The target is a CYTH domain-containing protein from Erysipelothrix.

Target sequence: MKQHLEIEYKSMLTKADYDLLARSLPFGNAHVQLNEYYDTSDRQLFARESMCRIRTIGNRHEFTMKTPQPDGVLEHELELKAQNLNDERLVEYFDDLGINVYELERVAFSRTLRKTYDDAYGTWCLDSTSFSNHQDYEIEYELFEANEKARPHYVNTLNQLGIEFKPSAPKYIRALNSLD

Starting minibinder: MTKEELIRKRAETTAAGAVRMAEIVAAYPGEESPQIRDPRLAFAAQSVVMENRRLTRQYKRDNGLLTPAEEN

Predicted structure:
Amino acid sequence: MKQHLEIEYKSMLTKADYDLLARSLPFGNAHVQLNEYYDTSDRQLFARESMCRIRTIGNRHEFTMKTPQPDGVLEHELELKAQNLNDERLVEYFDDLGINVYELERVAFSRTLRKTYDDAYGTWCLDSTSFSNHQDYEIEYELFEANEKARPHYVNTLNQLGIEFKPSAPKYIRALNSLD
Amino acid sequence: MTKEELIRKRAETTAAGAVRMAEIVAAYPGEESPQIRDPRLAFAAQSVVMENRRLTRQYKRDNGLLTPAEEN
């Protein structure tokens, strides 16, 4: 299972600011991400401030586990053969965490239309995301590695376009909040 | 539960969440920084939302107030 530390900056956007970013920066063509979030009925992953999902792009399916760290978010990733959790590698992984993989159920979902482009420090991700009863817009700047120049670059880029910073919760939390 | 119990329990849940969030913020004194966007703050806030929804659903169930959609 592949792992890495995720370091990123994020802001919620208005529709107008989403449109401004789409035409002002050299974003590529959009792709669709279907995200299915899983937890136990008693929310054992949520209780650990953790999230797991299957992300589907075309015919590719990726399992992701996110766990909080002092300096970012630890990601574990595994390419799956099918859009489900029936994989012996996941049985072993969750057994080591004391979680029965067979008790995981889909608790939320999202559909993100994502445009990206890379610069010197990271990947800009411009997202239009639909949840069960809500849609929103978000810009993310995911760093290739820790770099002191990245935060000023992120801040200056948005400031030069007149885009106000707005706090952004994880998409998983927004997906949970959109239920009922 | 009664309506008075619902109101009291929701107030207790909100207060406990505020304490938890204050504890997380206290680890980042003095400046707005990437750490203020700690994902644990979002989990704490969502925990309050989820528990208050559960309490309200229980109150409705106890008093025959659930709609058909809410029963599923």

Every structure here is predicted, and every verdict on binding is computed from those structures rather than measured.

Problem: The starting design is the first parent. In its second helix, F43 nestles against target residues F46, E49, S50, Y172 and I173. Is the F43W variant predicted to bind the target more strongly?

Solution: No, it is predicted to bind far more weakly, and the parent stays. The variant has no reliable placement on the target. Tryptophan keeps the aromatic character, but its double ring may be too large for the space that phenylalanine fills.

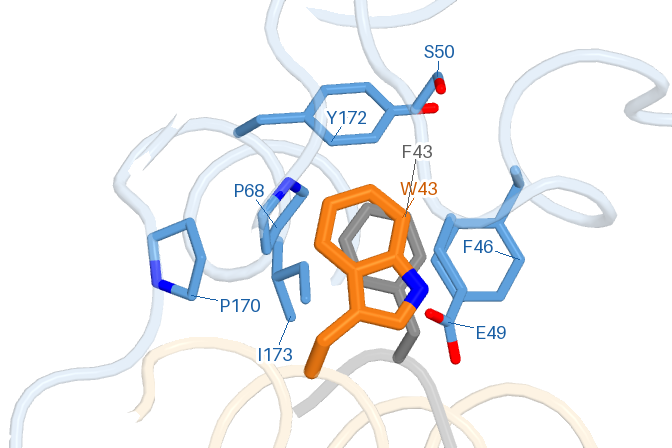
F43W is shown with the old side chain in gray, the new one in orange, and target residues including F46, Y172 and I173 in blue. Each close-up shows one of several predicted models, with close polar atoms joined by dashes; the discussion ignores those that don't recur across predictions.

Problem: Binder Q46, also in helix 2, lies against target F46, I173, L176 and N177. How would Q46E change the modelled interaction?

Solution: It would greatly weaken the modelled interaction, so the edit is dropped. No dependable complex emerges. Glutamate has nearly the shape of glutamine, which suggests that the trouble is a negative charge among largely nonpolar neighbors, or the loss of the amide's hydrogen-bond donor.

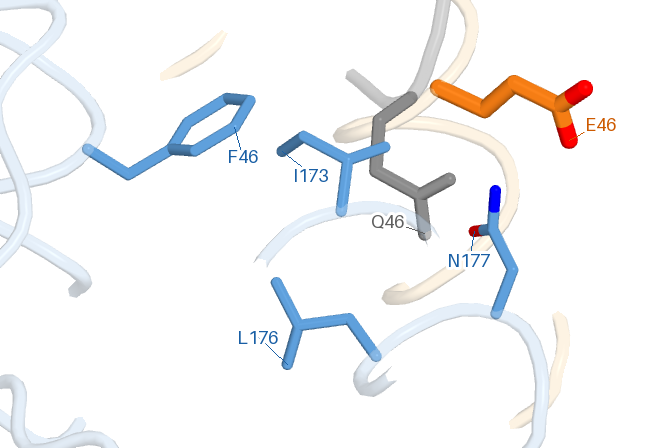
Q46E is shown with target F46, I173, L176 and N177.

Problem: Binder R40, in helix 2, rests against target E49. How would you describe the expected impact of R40N on binding?

Solution: Strongly negative, by the prediction, and R40 stays. The binder's position becomes uncertain. Short, neutral asparagine probably cannot replace the reach and positive charge of arginine beside an acidic target residue.

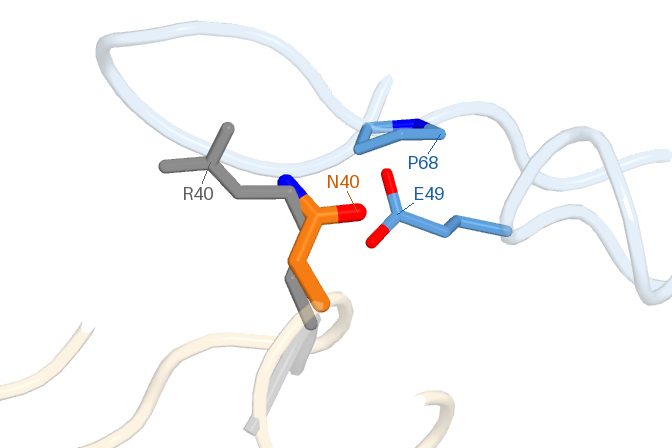
R40N is laid onto the parent's pose, with target E49 and P68.

Problem: Binder Q46 touches three hydrophobic target residues, F46, I173 and L176, as well as polar N177. True or false: Q46I would boost the predicted affinity.

Solution: False; predicted affinity falls sharply, and Q46 is retained. There is no trustworthy structure from which to read new contacts. Isoleucine is hydrophobic, but it branches near the backbone and lacks an amide, so the site may depend on glutamine's shape and polar tip.

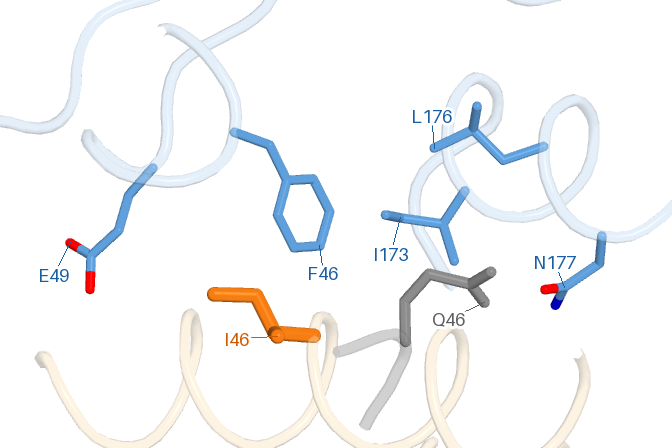
Q46I is shown with target F46, E49, I173, L176 and N177.

Problem: Binder R57, farther along helix 2, makes no consistent contact with the target. Is the R57N variant predicted to bind more strongly?

Solution: No, its predicted binding is comparable, and the parent is unchanged. N57 finds no lasting partner either. The binder shifts and its Q46 gains a hydrogen bond to target N177, without a clear benefit. Position 57 seems to contribute little to the interface.

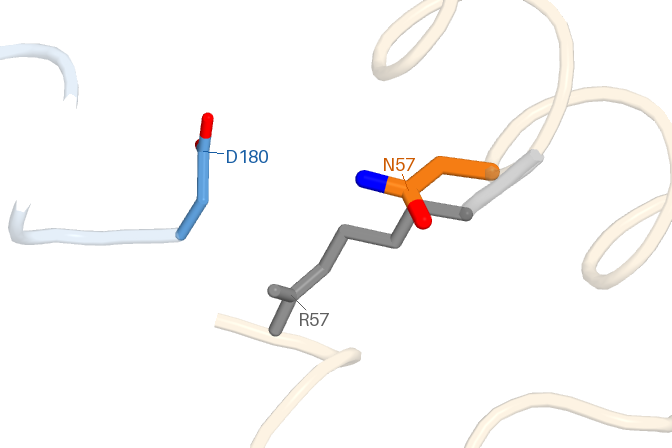
R57N is shown with target D180.

Problem: Binder M50, in helix 2, leans on the ring of target F46. How would M50R change the predicted interaction?

Solution: It is predicted to weaken it severely, and the edit is set aside. The variant cannot be placed with confidence. Arginine is long and flexible like methionine, but its charged end is probably costly to hold against this nonpolar surface.

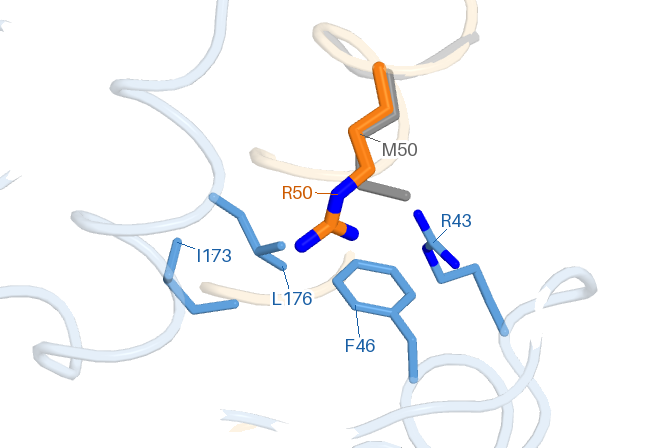
M50R is laid onto the parent's pose, with target R43, F46, I173 and L176.

Problem: M50Q puts an uncharged amide where the binder's methionine meets target F46. How would you describe its impact on computed binding?

Solution: Very negative in the computation, so M50 remains. Again no reliable complex forms. Since glutamine is neutral and similar in length to methionine, charge alone cannot explain this position's sensitivity. Losing the nonpolar, sulfur-containing contact with the ring is a plausible cause.

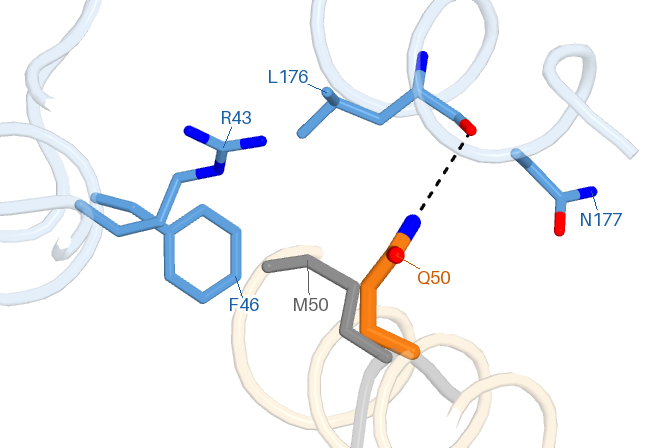
M50Q is shown with target R43, F46, L176 and N177.

Problem: Lysine offers an unbranched chain tipped with an amine where binder M50 touches target F46. True or false: M50K would boost the expected affinity.

Solution: False; expected affinity drops steeply, and the parent stands. The binding arrangement is left unresolved. As with arginine and glutamine, a polar end seems to be a poor partner for the target's phenyl ring.

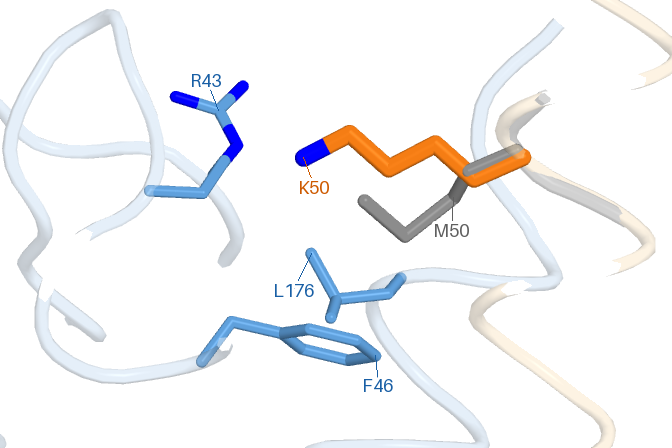
M50K is laid onto the parent's pose, with target R43, F46 and L176.

Problem: Binder S47, about a helical turn from M50, also sits against target F46. Is the S47A variant predicted to bind more strongly?

Solution: Yes, it is predicted to bind more strongly, and it becomes the parent. A47 touches the same target F46, so no new partner explains the gain. Removing a hydroxyl may better suit the nonpolar ring, and alanine's preference for helices may also steady helix 2.

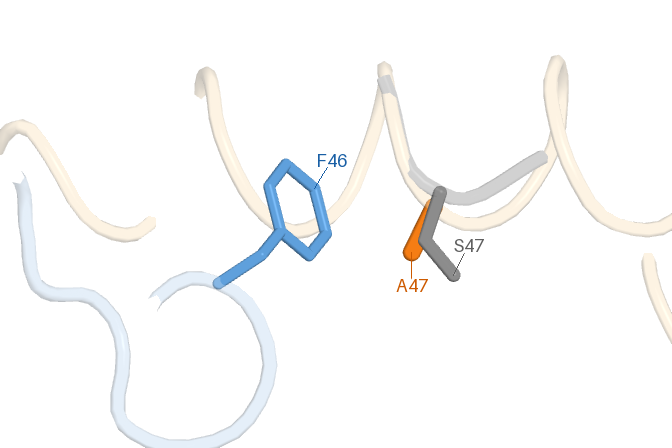
S47A is shown with target F46.

Problem: In the parent carrying S47A, binder M50 still contacts target F46. How would M50L change the modelled interaction?

Solution: It would make the modelled interaction much weaker, and the edit is not kept. No convincing placement is found even with a hydrophobic replacement. Taken together, the four substitutions suggest that the site needs both the nonpolar character of methionine and its slender, flexible shape.

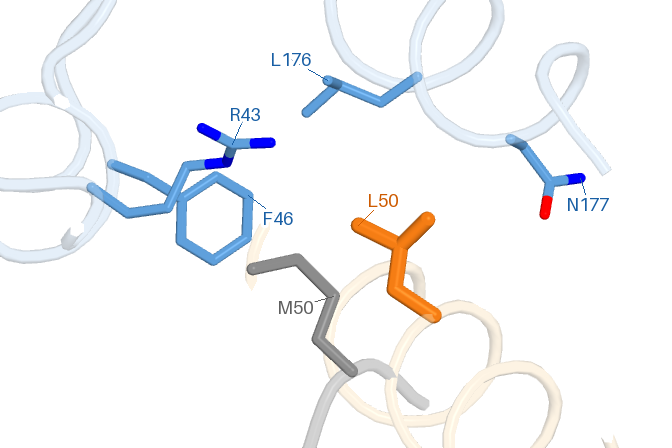
M50L is shown with target R43, F46, L176 and N177.

Problem: Binder R37, early in helix 2, has no persistent target contact in this parent. How would you describe the predicted impact of R37W on binding?

Solution: Negligible, according to the prediction, and R37 stays. W37 does settle against target P167, S168 and A169. These added contacts bring no clear advantage, perhaps because the ring lies on the surface without being well buried.

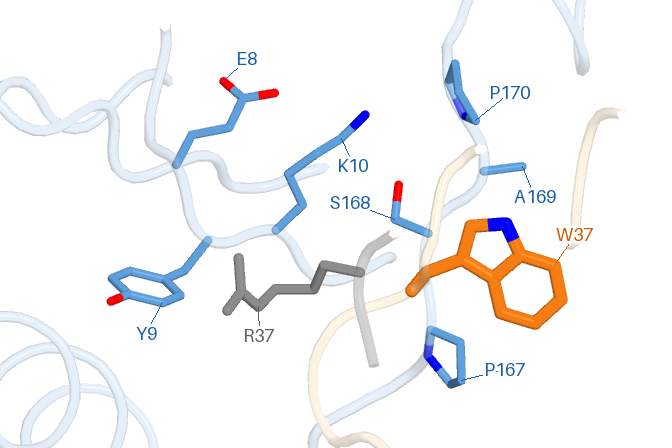
R37W is shown with target residues including P167, S168, A169 and P170.

Problem: Binder P34, in the loop before helix 2, only grazes target F165. True or false: P34F would boost the computed affinity.

Solution: False; computed affinity stays level, and the parent keeps P34. F34 makes fuller contact with target F165 and reaches target P167. As with R37W, an aromatic ring along this stretch of the target seems to add little.

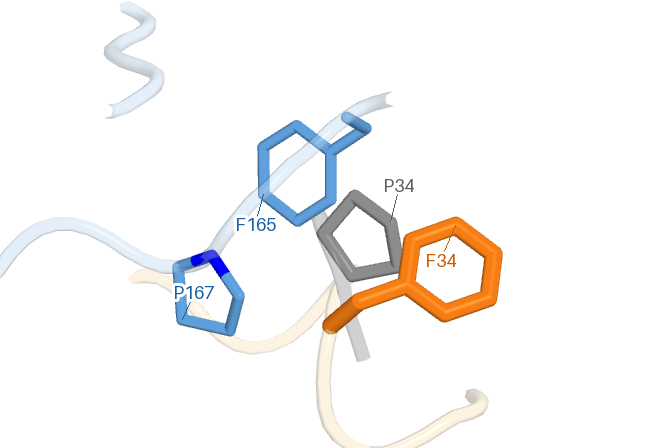
P34F is shown with target F165 and P167.

Problem: Binder F43 is surrounded by target F46, S50, Y172, I173 and the acidic E49. Is the F43R variant predicted to bind more strongly?

Solution: No, predicted binding is far weaker, and F43 is retained. The variant takes up no well-defined position. Arginine could in principle pair with target E49, but it probably sacrifices the nonpolar packing around the ring. Alongside F43W, this points to a need for both hydrophobicity and a particular size.

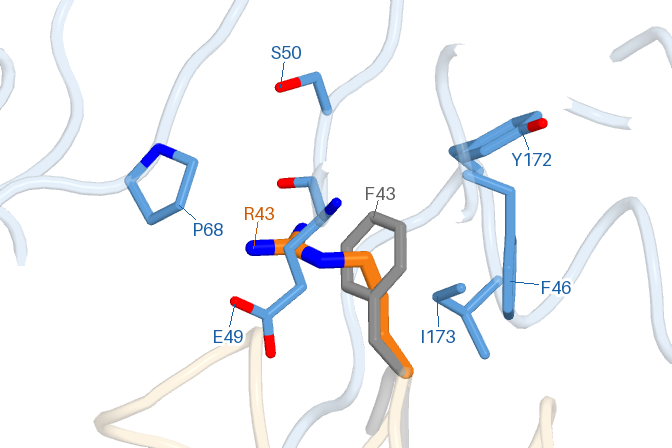
F43R is laid onto the parent's pose, with target residues including F46, E49, Y172 and I173.

Problem: Binder R20 reaches from helix 1 to form a salt bridge with target E49. How would R20A change the predicted interaction?

Solution: It is predicted to weaken it greatly, so R20 stays. No credible complex remains to inspect. Alanine cannot make the salt bridge, which likely helps to hold this parent in place.

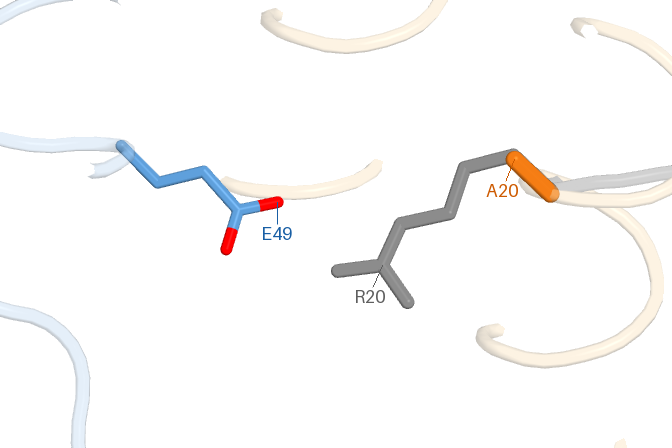
R20A is laid onto the parent's pose, with target E49.

Problem: Binder A42, in helix 2, fits against target A169, P170 and I173. How would you describe the expected impact of A42L on binding?

Solution: It is expected to be strongly negative, and the edit is discarded. The binder loses its dependable placement. Although the neighbors are nonpolar, there may be room for little more than a methyl group, so leucine would push the helix away.

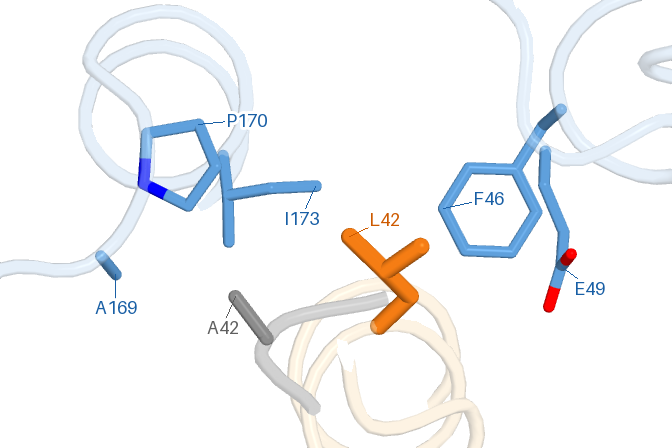
A42L is shown with target residues including A169, P170 and I173.

Problem: Binder P39, within helix 2, lightly brushes target V73 and P170. True or false: P39W would boost the predicted affinity.

Solution: True, predicted affinity rises greatly, and the variant with S47A and P39W becomes the parent. W39 presses against target M51, K66, V73 and P170 and hydrogen-bonds to the backbone of target E49. The binder also shifts: its Q35 gains a hydrogen bond to target E6, and its I36 meets target P68 and G72. The indole probably fills space that proline leaves empty while anchoring itself through its NH group. Removing a proline from the helix may help too, and this edit cannot separate those effects.

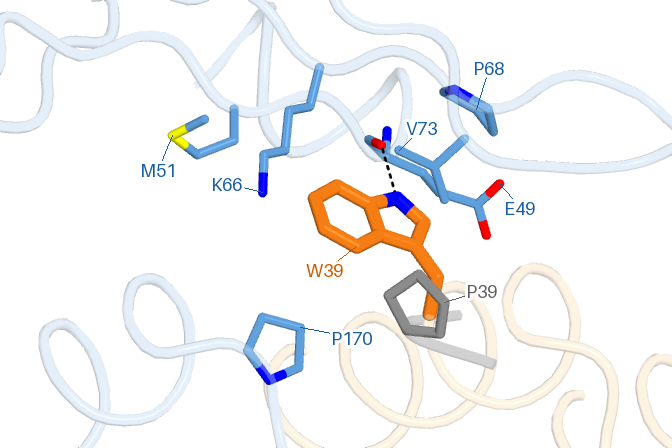
P39W is shown with target E49, M51, K66, P68, V73 and P170.

Problem: Binder I36, near the start of helix 2, now lies against target P68, D71 and G72. Is the I36V variant predicted to bind more strongly?

Solution: No, it appears comparable in the prediction, and I36 stays. V36 touches target Q69 and G72. Binder E31 gains a salt bridge with target R151, binder S33 hydrogen-bonds to the backbone of target P70, and binder Q35 moves its hydrogen bond with target E6 to that residue's backbone. The region seems to absorb the smaller side chain by rearranging.

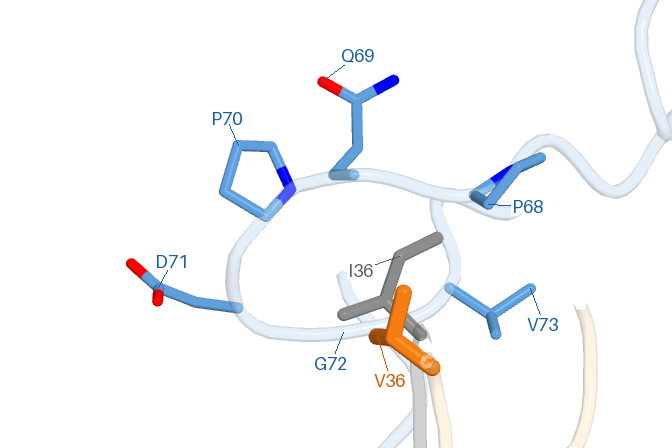
I36V is shown with target residues P68 through V73.

Problem: Binder Y28, in the loop between the helices, makes only glancing contact with target P70. How would Y28N change the modelled interaction?

Solution: It likely wouldn't change the modelled strength, and the parent is kept. N28 has no stable target contact. Binder E32 now touches target P70, binder S33 forms a backbone-to-backbone hydrogen bond with that proline, and binder Q35 again switches to the backbone of target E6. The tyrosine appears dispensable, possibly because nearby loop residues can adjust.

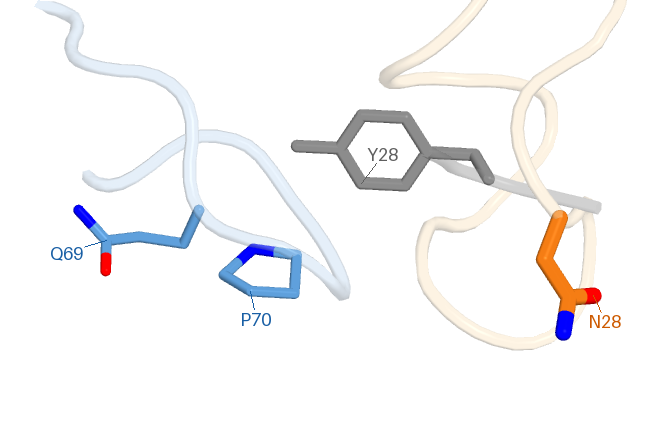
Y28N is shown with target Q69 and P70.

The best design overall carries S47A and P39W. Its interface is confidently modelled, and it is predicted to bind far better than the starting design.

Final sequence: MTKEELIRKRAETTAAGAVRMAEIVAAYPGEESPQIRDWRLAFAAQAVVMENRRLTRQYKRDNGLLTPAEEN

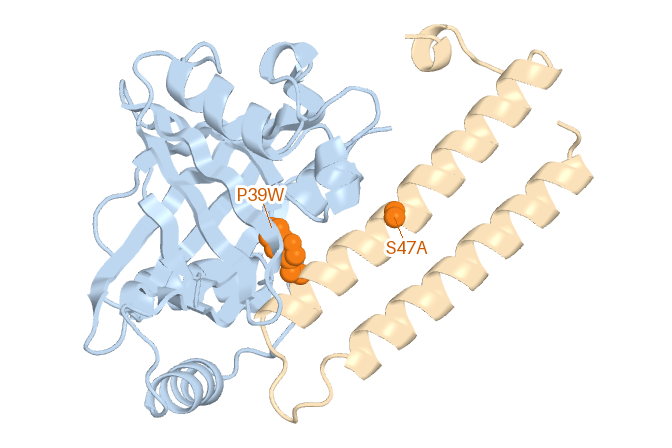
The final complex is shown with the target in pale blue, the binder in pale orange, and the side chains changed by P39W and S47A as orange spheres.

The predictions favor a binder that lays one face of helix 2 across target F46, Y172, I173 and L176. On the binder, that means phenylalanine at 43, neutral glutamine at 46 to pack and hydrogen-bond with target N177, and flexible, nonpolar methionine at 50. Small alanines suit binder positions 42 and 47. Bulk is favored at binder position 39, where tryptophan reaches target M51, K66, V73 and P170 and bonds to the backbone of target E49.

Around this core, the predictions favor keeping binder R40, which forms a salt bridge with target E49 in the final model. Binder R20 is also worth keeping, although its bridge to E49 is seen before P39W and is not among the final contacts. Binder Q35 and R53 add hydrogen bonds to target E6 and the backbone of target N177, respectively, but no variant tests their importance.

The predictions argue against tryptophan or arginine at binder position 43, glutamate or isoleucine at 46, polar residues or leucine at 50, extra bulk at 42, and short, neutral replacements at 20 or 40. The edits at binder positions 28, 34, 36, 37 and 57 are tolerated but bring no predicted gain, even where they add contacts.